# Side-chain replacements in a nanobody against a DsrE family protein

The starting design was a 125-residue nanobody modelled against a bacterial DsrE family protein. Every structure and binding effect described here was predicted, and none was measured.

Target sequence: MKTTAVIISQSPLKTLRVAEALRMSVGLTLCDDAVRIVFVDDGVYTLLHTEPARVGMPEYSRHVRTLKDLGHAIYAERESLEERGLERISFKPEIVSRAEVIRLLLDSDAVIRY

Starting nanobody: QVQLQESGGGTVQPGGSLKLSCSAAPEISSSIKAMGWFRQAPGQEREFVAGIERYITGAYYADSVKGRFTISRDNAMNAVYLQMNSVKAEDTAVYYCAAALRYPNYLRAEWYNYWGQGTQVTVSS

Co-folded model of the target and the binder:
């Protein structure tokens, strides 16, 4: 059992890599690993409150919900949210400082950055 | 050997408050990365209540206790506390303190290396 930090730094509207990272993170739970998802920089846009029920839930939103429901940690960098003026966010991530993000990464067995 | 010791359990009326404490033996406290509270009611499986990490200010809560319970810790992770407010009959259980030497999946008991003996909380009129 390993603790893996997955850093999401790019907007889901800009790249498919966010959905891929989150899908891979769900796959890690099948190996009994603990996963810590850390949203920084433009990755915090993944957490935006979206209009309900337009066409259905985006794929990455389902992955985030699944990870949280399975007891995996979801974090958002406070400075990244503040720099972008994001106040209405979904999934209720733990809000952590940039210094705390560094600590999270240093204390993980593996770090994967997207 | 006793590595984690709970205290503060007892009987409380519905809507009341109670504070649980858990102290970690000095031999393990420097190695702890996370601590949490689990509870077990008669005939039920042990369930996660709340968790807190050593170096992060955030905390995690089961949905059933969010807004009513608050977990806290001292700076050295020598102790963790559970402030239980607005308690309900459903909160009646034995409460266990647990400590992990690695950052855990908070819901899964197998990630926790040390367990206290438990302290009874009873919510009754």
């Amino acid at each position: 059992m390993k603790t893996t930090a997955v850093i999401i730094s790019q907007s889901p509207l800009k790249t498919l890599r966010v959905a891929e990272a989150l899908r891979m993170s769900v796959g890690l739970t099948l190996c009994d690993d603990a996963v810590r998802i850390v949203f920084v920089d433009d990755g915090v846009y993944t957490l935006l409150h979206t209009e309900p029920a337009r066409v259905g839930m985006p794929e990455y939103s389902r992955h985030v919900r699944t990870l949280k429901d399975l007891g995996h940690a979801i974090y958002a960098e406070r400075e990244s949210l503040e720099e972008r003026g994001l106040e209405r966010i979904s999934f209720k991530p733990e809000i952590v400082s940039r210094a705390e993000v560094i600590r999270l990464l240093l204390d993980s067995d593996a770090v994967i950055r997207y | 050997q006793v590595q984690l010791q709970e205290s503060g359990g007892g009987t409380v009326q519905p809507g009341g408050s109670l504070k649980l404490s858990c102290s970690a033996a000095p031999e393990i406290s420097s190695s702890i990365k996370a601590m949490g509270w689990f509870r077990q009611a008669p005939g039920q499986e042990r369930e996660f209540v709340a968790g807190i990490e050593r170096y992060i200010t955030g905390a995690y809560y089961a949905d059933s206790v969010k807004g009513r319970f608050t977990i806290s810790r001292d700076n050295a992770m020598n102790a963790v506390y559970l402030q239980m407010n607005s308690v309900k009959a459903e909160d009646t259980a034995v409460y266990y303190c647990a400590a992990a030497l690695r950052y855990p999946n908070y819901l899964r008991a197998e990630w926790y290396n040390y367990w206290g003996q438990g302290t009874q909380v009873t919510v009754s009129s």

Residues are numbered sequentially along each chain, without an antibody scheme. The nanobody's CDR3 lay across the target's N-terminus and its segments D32–R36 and L70–H72. CDR2 covered the strands bearing target Y75 and V96 and the helix bearing target E100–D107, while CDR1 reached target D107. Each variant was made from the best nanobody so far, the incumbent, and compared with it.

1. K33W replaced a CDR1 lysine that formed a salt bridge with target D107. The variant was predicted to bind far less strongly. No reliable pose emerged, perhaps because the bulky, neutral indole could neither pair with the aspartate nor fit beside it.

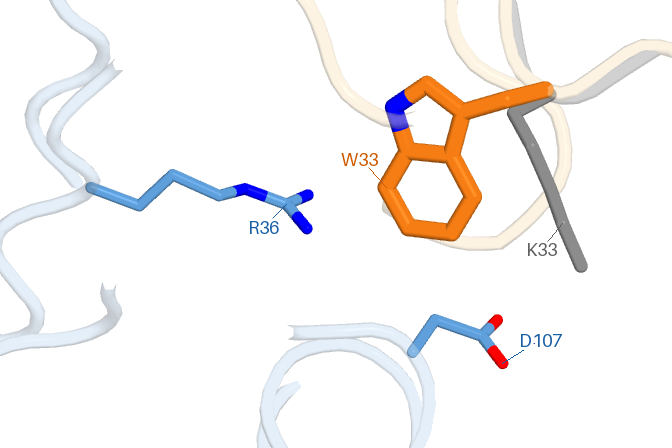
K33W laid onto the earlier pose, with the old side chain gray, the new one orange, and target R36 and D107 blue. The close-ups each come from a single predicted structure, whose polar contacts are dashed; the text counts only contacts that most of the models share.

2. Y60Q replaced a CDR2 tyrosine that rested against target A73 and E94 and hydrogen-bonded to target Y75. It made little difference to predicted binding and was not kept. Glutamine only grazed target K68 and E94, suggesting that the ring's contacts were dispensable.

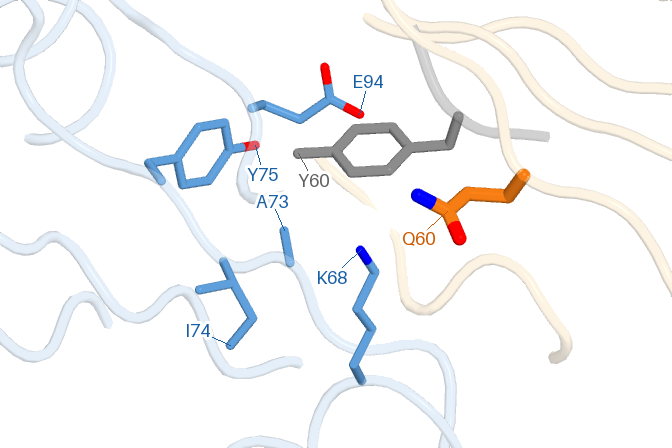
Y60Q near target K68, A73, Y75 and E94.

3. L107E put a charge where a CDR3 leucine lay against target L70 and G71. The model suggested that affinity ended up far lower than before. The complex became uncertain, plausibly because a carboxylate is costly to strip of water against a nonpolar patch.

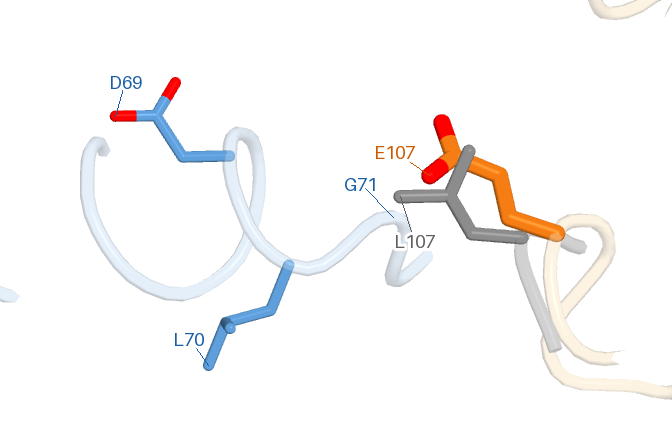
L107E beside target D69, L70 and G71.

4. Y106V altered a CDR3 residue whose backbone hydrogen-bonded to that of target G71. In the model, it seemed strongly unfavorable to binding. No dependable pose remained. Valine could in principle make the same bond, so the ring may have supported the loop's shape.

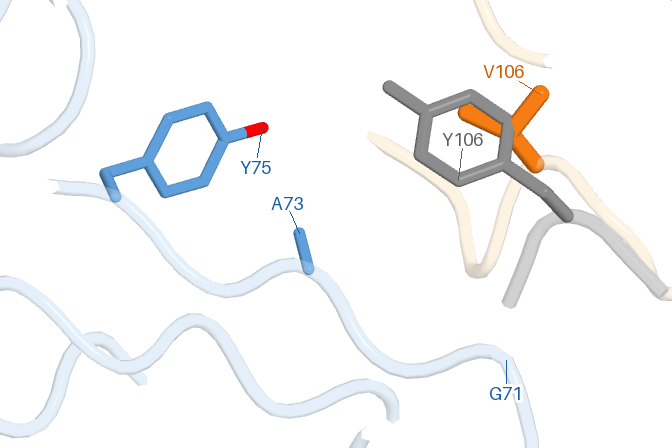
Y106V with target G71, A73 and Y75.

5. N105Y replaced a CDR3 asparagine that touched target G71 and H72 and hydrogen-bonded to both H72 and the target's L70 backbone. The variant was predicted to bind less strongly. Its placement was uncertain; tyrosine may have been too large for a site suited to a short amide.

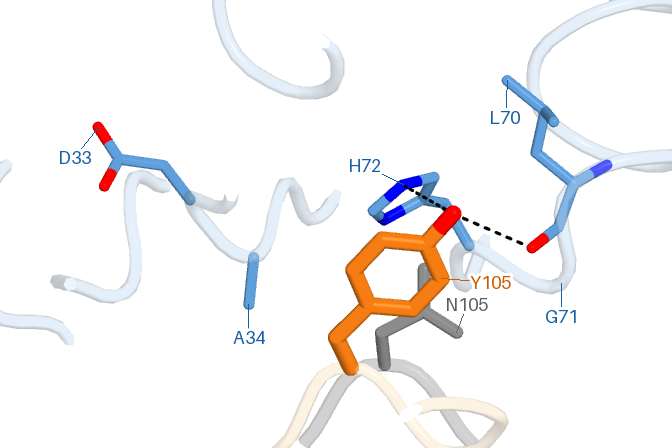
N105Y near target L70, G71 and H72.

6. Y55F+L107I removed the hydroxyl from a CDR2 ring lying on target R103 and reshaped the side chain against target L70 and G71. The pair was predicted to improve binding, and this variant became the incumbent. Both residues kept their partners. Nanobody E53 and I56 gained packing against target Y75 and R103, respectively, while nanobody N105 lost target H72. A closer CDR2 fit may have helped, but neither replacement could be credited alone.

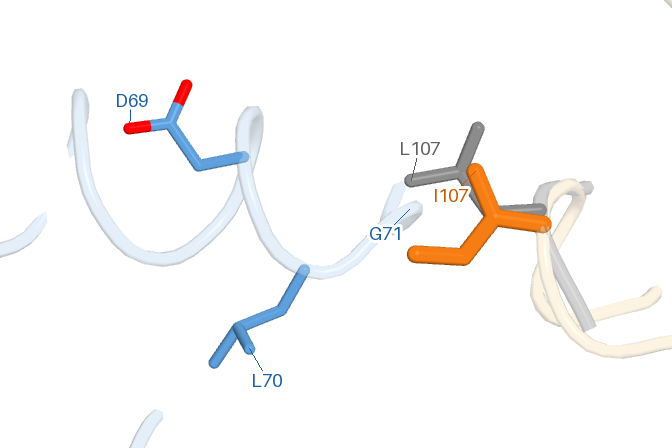
L107I beside target D69, L70 and G71.

7. P104I replaced a CDR3 proline whose backbone hydrogen-bonded to target R36. The model suggested much lower affinity than before. It gave no trustworthy pose, possibly because the proline ring had held the loop in its binding shape.

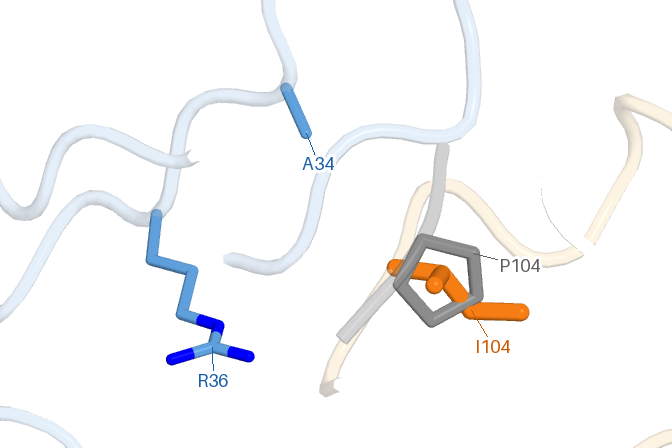
P104I with target A34 and R36.

8. Y60A cut back the tyrosine contacting target A73, Y75 and E94. Placed in the incumbent, it seemed highly unfavorable to predicted binding. Alanine made no lasting contact, nearby packing was lost, and nanobody E53 lay close to the like-charged target E94. Since glutamine had been tolerated earlier, the position may have needed length or polarity more than a ring.

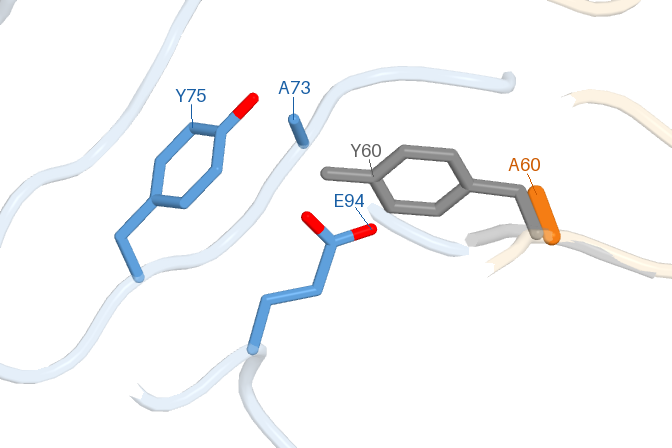
Y60A near target A73, Y75 and E94.

9. Y60F+R102I removed the hydroxyl from the tyrosine bonded to target Y75 and replaced a CDR3 arginine hydrogen-bonded to the backbone of target M1. The variant was computed to bind much less strongly. It could not be placed reliably. Lost polar contacts were a plausible cause, although the two effects could not be separated.

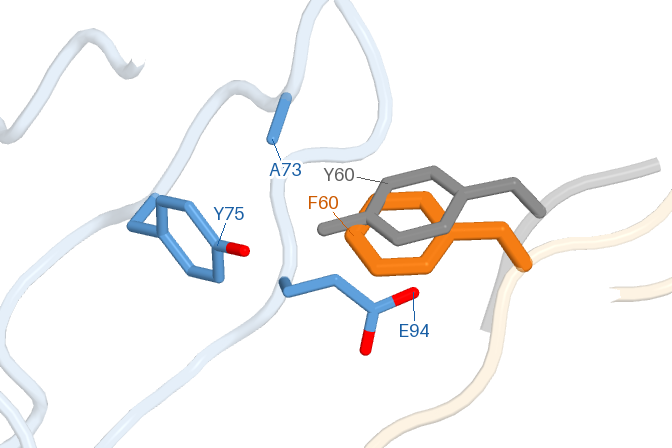
Y60F with target A73, Y75 and E94.

10. F55L+G58S changed the ring on target R103 and a CDR2 glycine that brushed target E94. The pair was predicted to impair binding. Serine settled against E94, but leucine only skimmed target R103 and D107, and the packing gained in variant 6 disappeared. A flat ring may have suited the arginine better, though serine could also have been responsible.

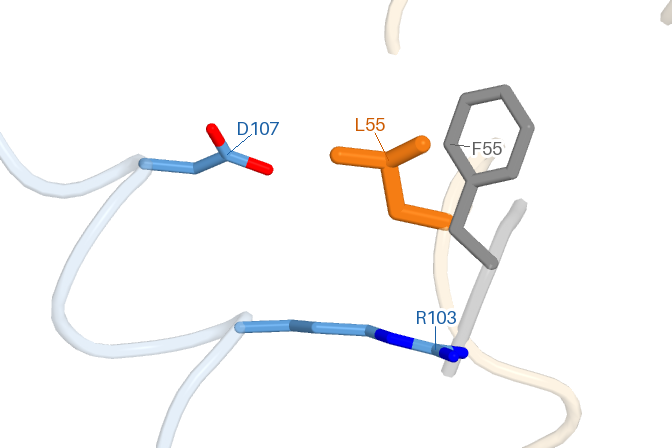
F55L beside target R103 and D107.

11. E53F replaced a CDR2 glutamate that formed a salt bridge with target R36 and both touched and hydrogen-bonded to target Y75. The model put affinity far below the incumbent's. No convincing pose was found, presumably because phenylalanine could supply neither polar interaction.

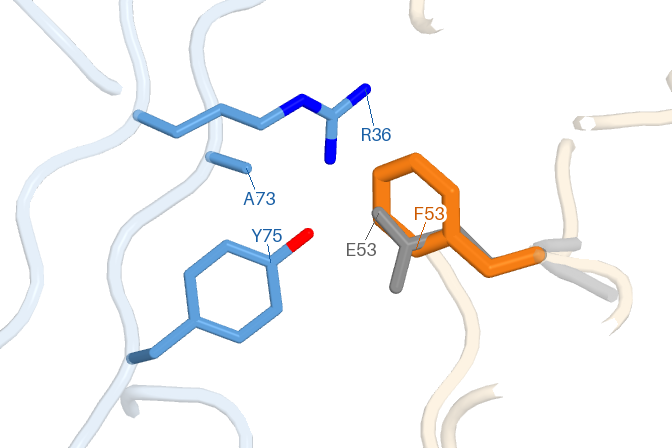
E53F laid onto the earlier pose, with target R36, A73 and Y75.

12. R102K shortened the basic side chain that hydrogen-bonded to the backbone of target M1. It seemed favorable to binding in the model and was carried forward. Lysine kept that bond and restored a salt bridge to target D109, which arginine had made in the starting design. Its compact charged tip may have reached both partners more easily.

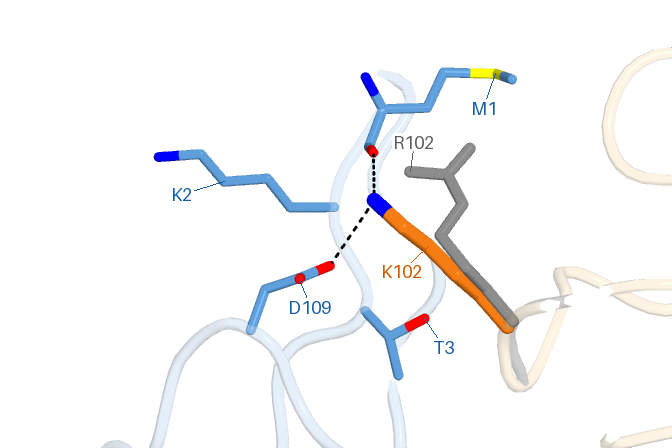
R102K with target M1, K2, T3 and D109.

13. Y106S put a small polar residue at the backbone pairing with target G71. The variant was predicted to bind far less strongly. As with valine, the pose was unresolved. The backbone contact alone explained neither loss, again hinting at a structural role for tyrosine.

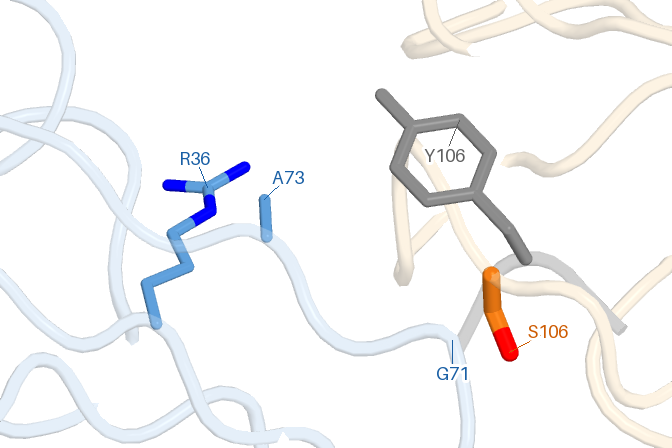
Y106S near target R36, G71 and A73.

14. I56S replaced a CDR2 isoleucine nestled among target Y75, E100, R103 and L104. It impaired modelled binding. Serine traded that packing for a hydrogen bond to target E94, and nanobody T57 and P104 lost their bonds to the target. Polar contacts gained elsewhere apparently could not repay the loss of nonpolar burial.

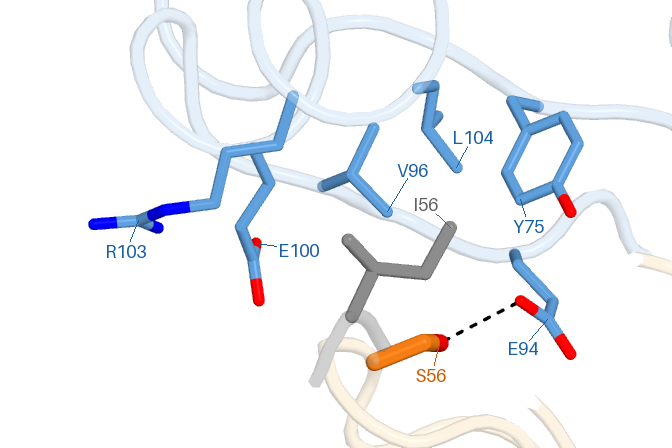
I56S among target Y75, E94, E100, R103 and L104.

15. Y103L replaced a CDR3 tyrosine that leaned on target L104 and D107, hydrogen-bonded to the latter, and bonded through its backbone to target T3. The model suggested higher affinity than before, making this variant the incumbent. Leucine kept the backbone bond and the packing against D107 but lost the rest. The contacts did not explain the gain.

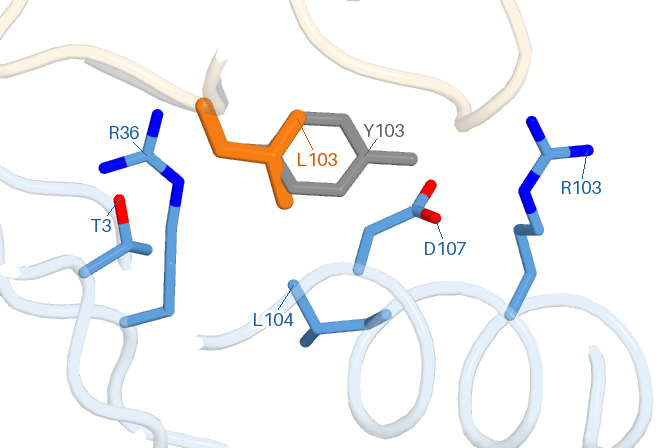
Y103L with target T3, R36, L104 and D107.

16. I56L moved the branch point of the side chain now touching target R103 and L104. It seemed unfavorable to computed binding. Leucine met target Y75, E100 and L104 but left R103, suggesting that shape mattered here as well as hydrophobicity.

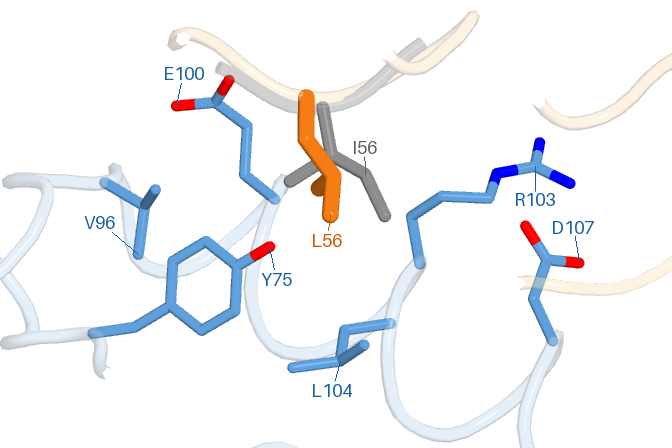
I56L among target Y75, E100, R103 and L104.

17. R54W+F55Y changed a CDR2 arginine with no persistent target contact and returned the hydroxyl to the ring on target R103. The variant was predicted to bind about as strongly and was not kept. Tryptophan likewise found no stable partner, and tyrosine stayed on R103. This hinted that the hydroxyl mattered little, although the two replacements could have offset each other.

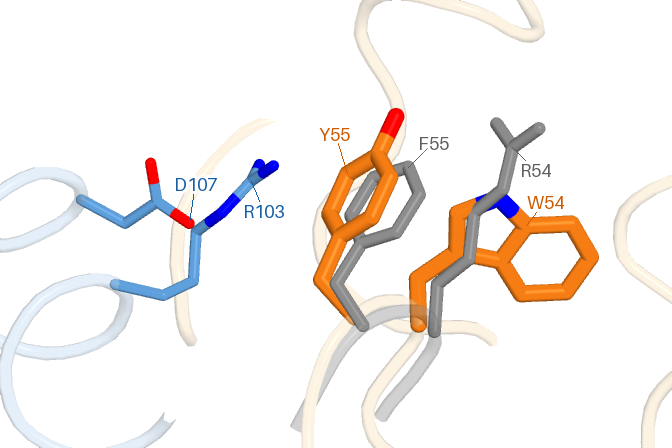
R54W+F55Y with target R103 and D107.

18. W111Y shrank a CDR3 ring that spanned target M1, K2, D33 and A34. It was computed to impair binding severely. The nanobody had no well-defined placement, perhaps because tyrosine could not cover the surface that the indole had bridged.

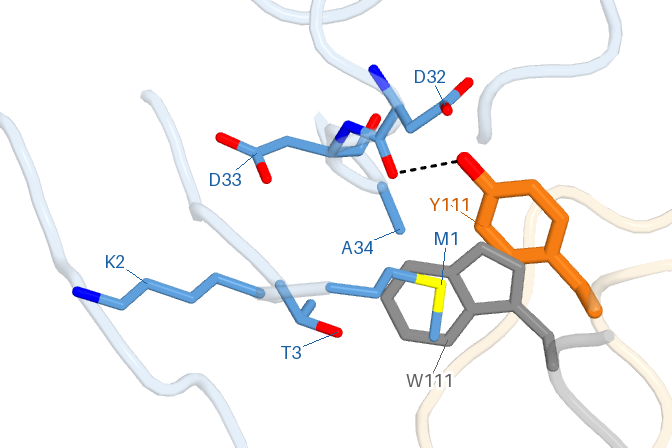
W111Y near target M1, K2, D33 and A34.

The best design was variant 15, carrying Y55F+R102K+Y103L+L107I. It had a confidently modelled interface and was predicted to bind far better than the starting nanobody.

Final nanobody: QVQLQESGGGTVQPGGSLKLSCSAAPEISSSIKAMGWFRQAPGQEREFVAGIERFITGAYYADSVKGRFTISRDNAMNAVYLQMNSVKAEDTAVYYCAAALKLPNYIRAEWYNYWGQGTQVTVSS

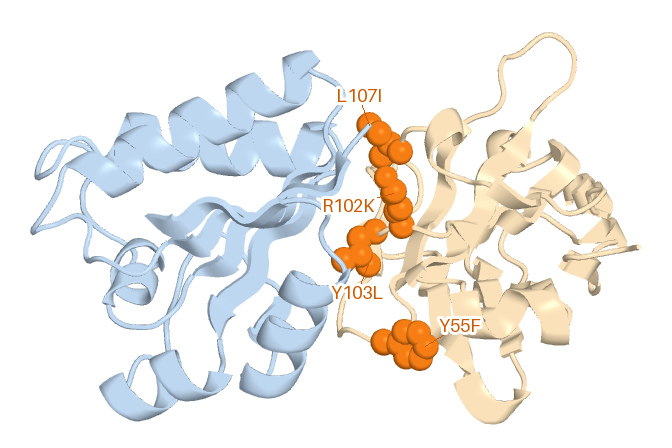
The final complex, with the target pale blue, the nanobody pale orange, and side chains that differ from the start as orange spheres.

Against this target, the predictions favored a CDR3 whose backbone at positions 103, 104 and 106 bonded to target T3, R36 and G71. The preferred residues there were leucine, proline and tyrosine, respectively, with a compact asparagine at 105. They also favored charged nanobody side chains near opposite charges: E53 at target R36, K102 at target D109, and K33 beside target D107, although that last pair ended without a salt bridge.

The favored packing came from nanobody W111 over the target's N-terminus, I107 on target L70 and G71, I56 against target R103 and L104, and probably an aromatic ring at 55. Nanobody position 60, whose tyrosine finally lay against target K68 and G71, tolerated glutamine but not alanine. The predictions argued against swapping paired charges or N105 for bulky rings, placing an acid at 107, and shrinking the nanobody's side chains at 56, 106 or 111.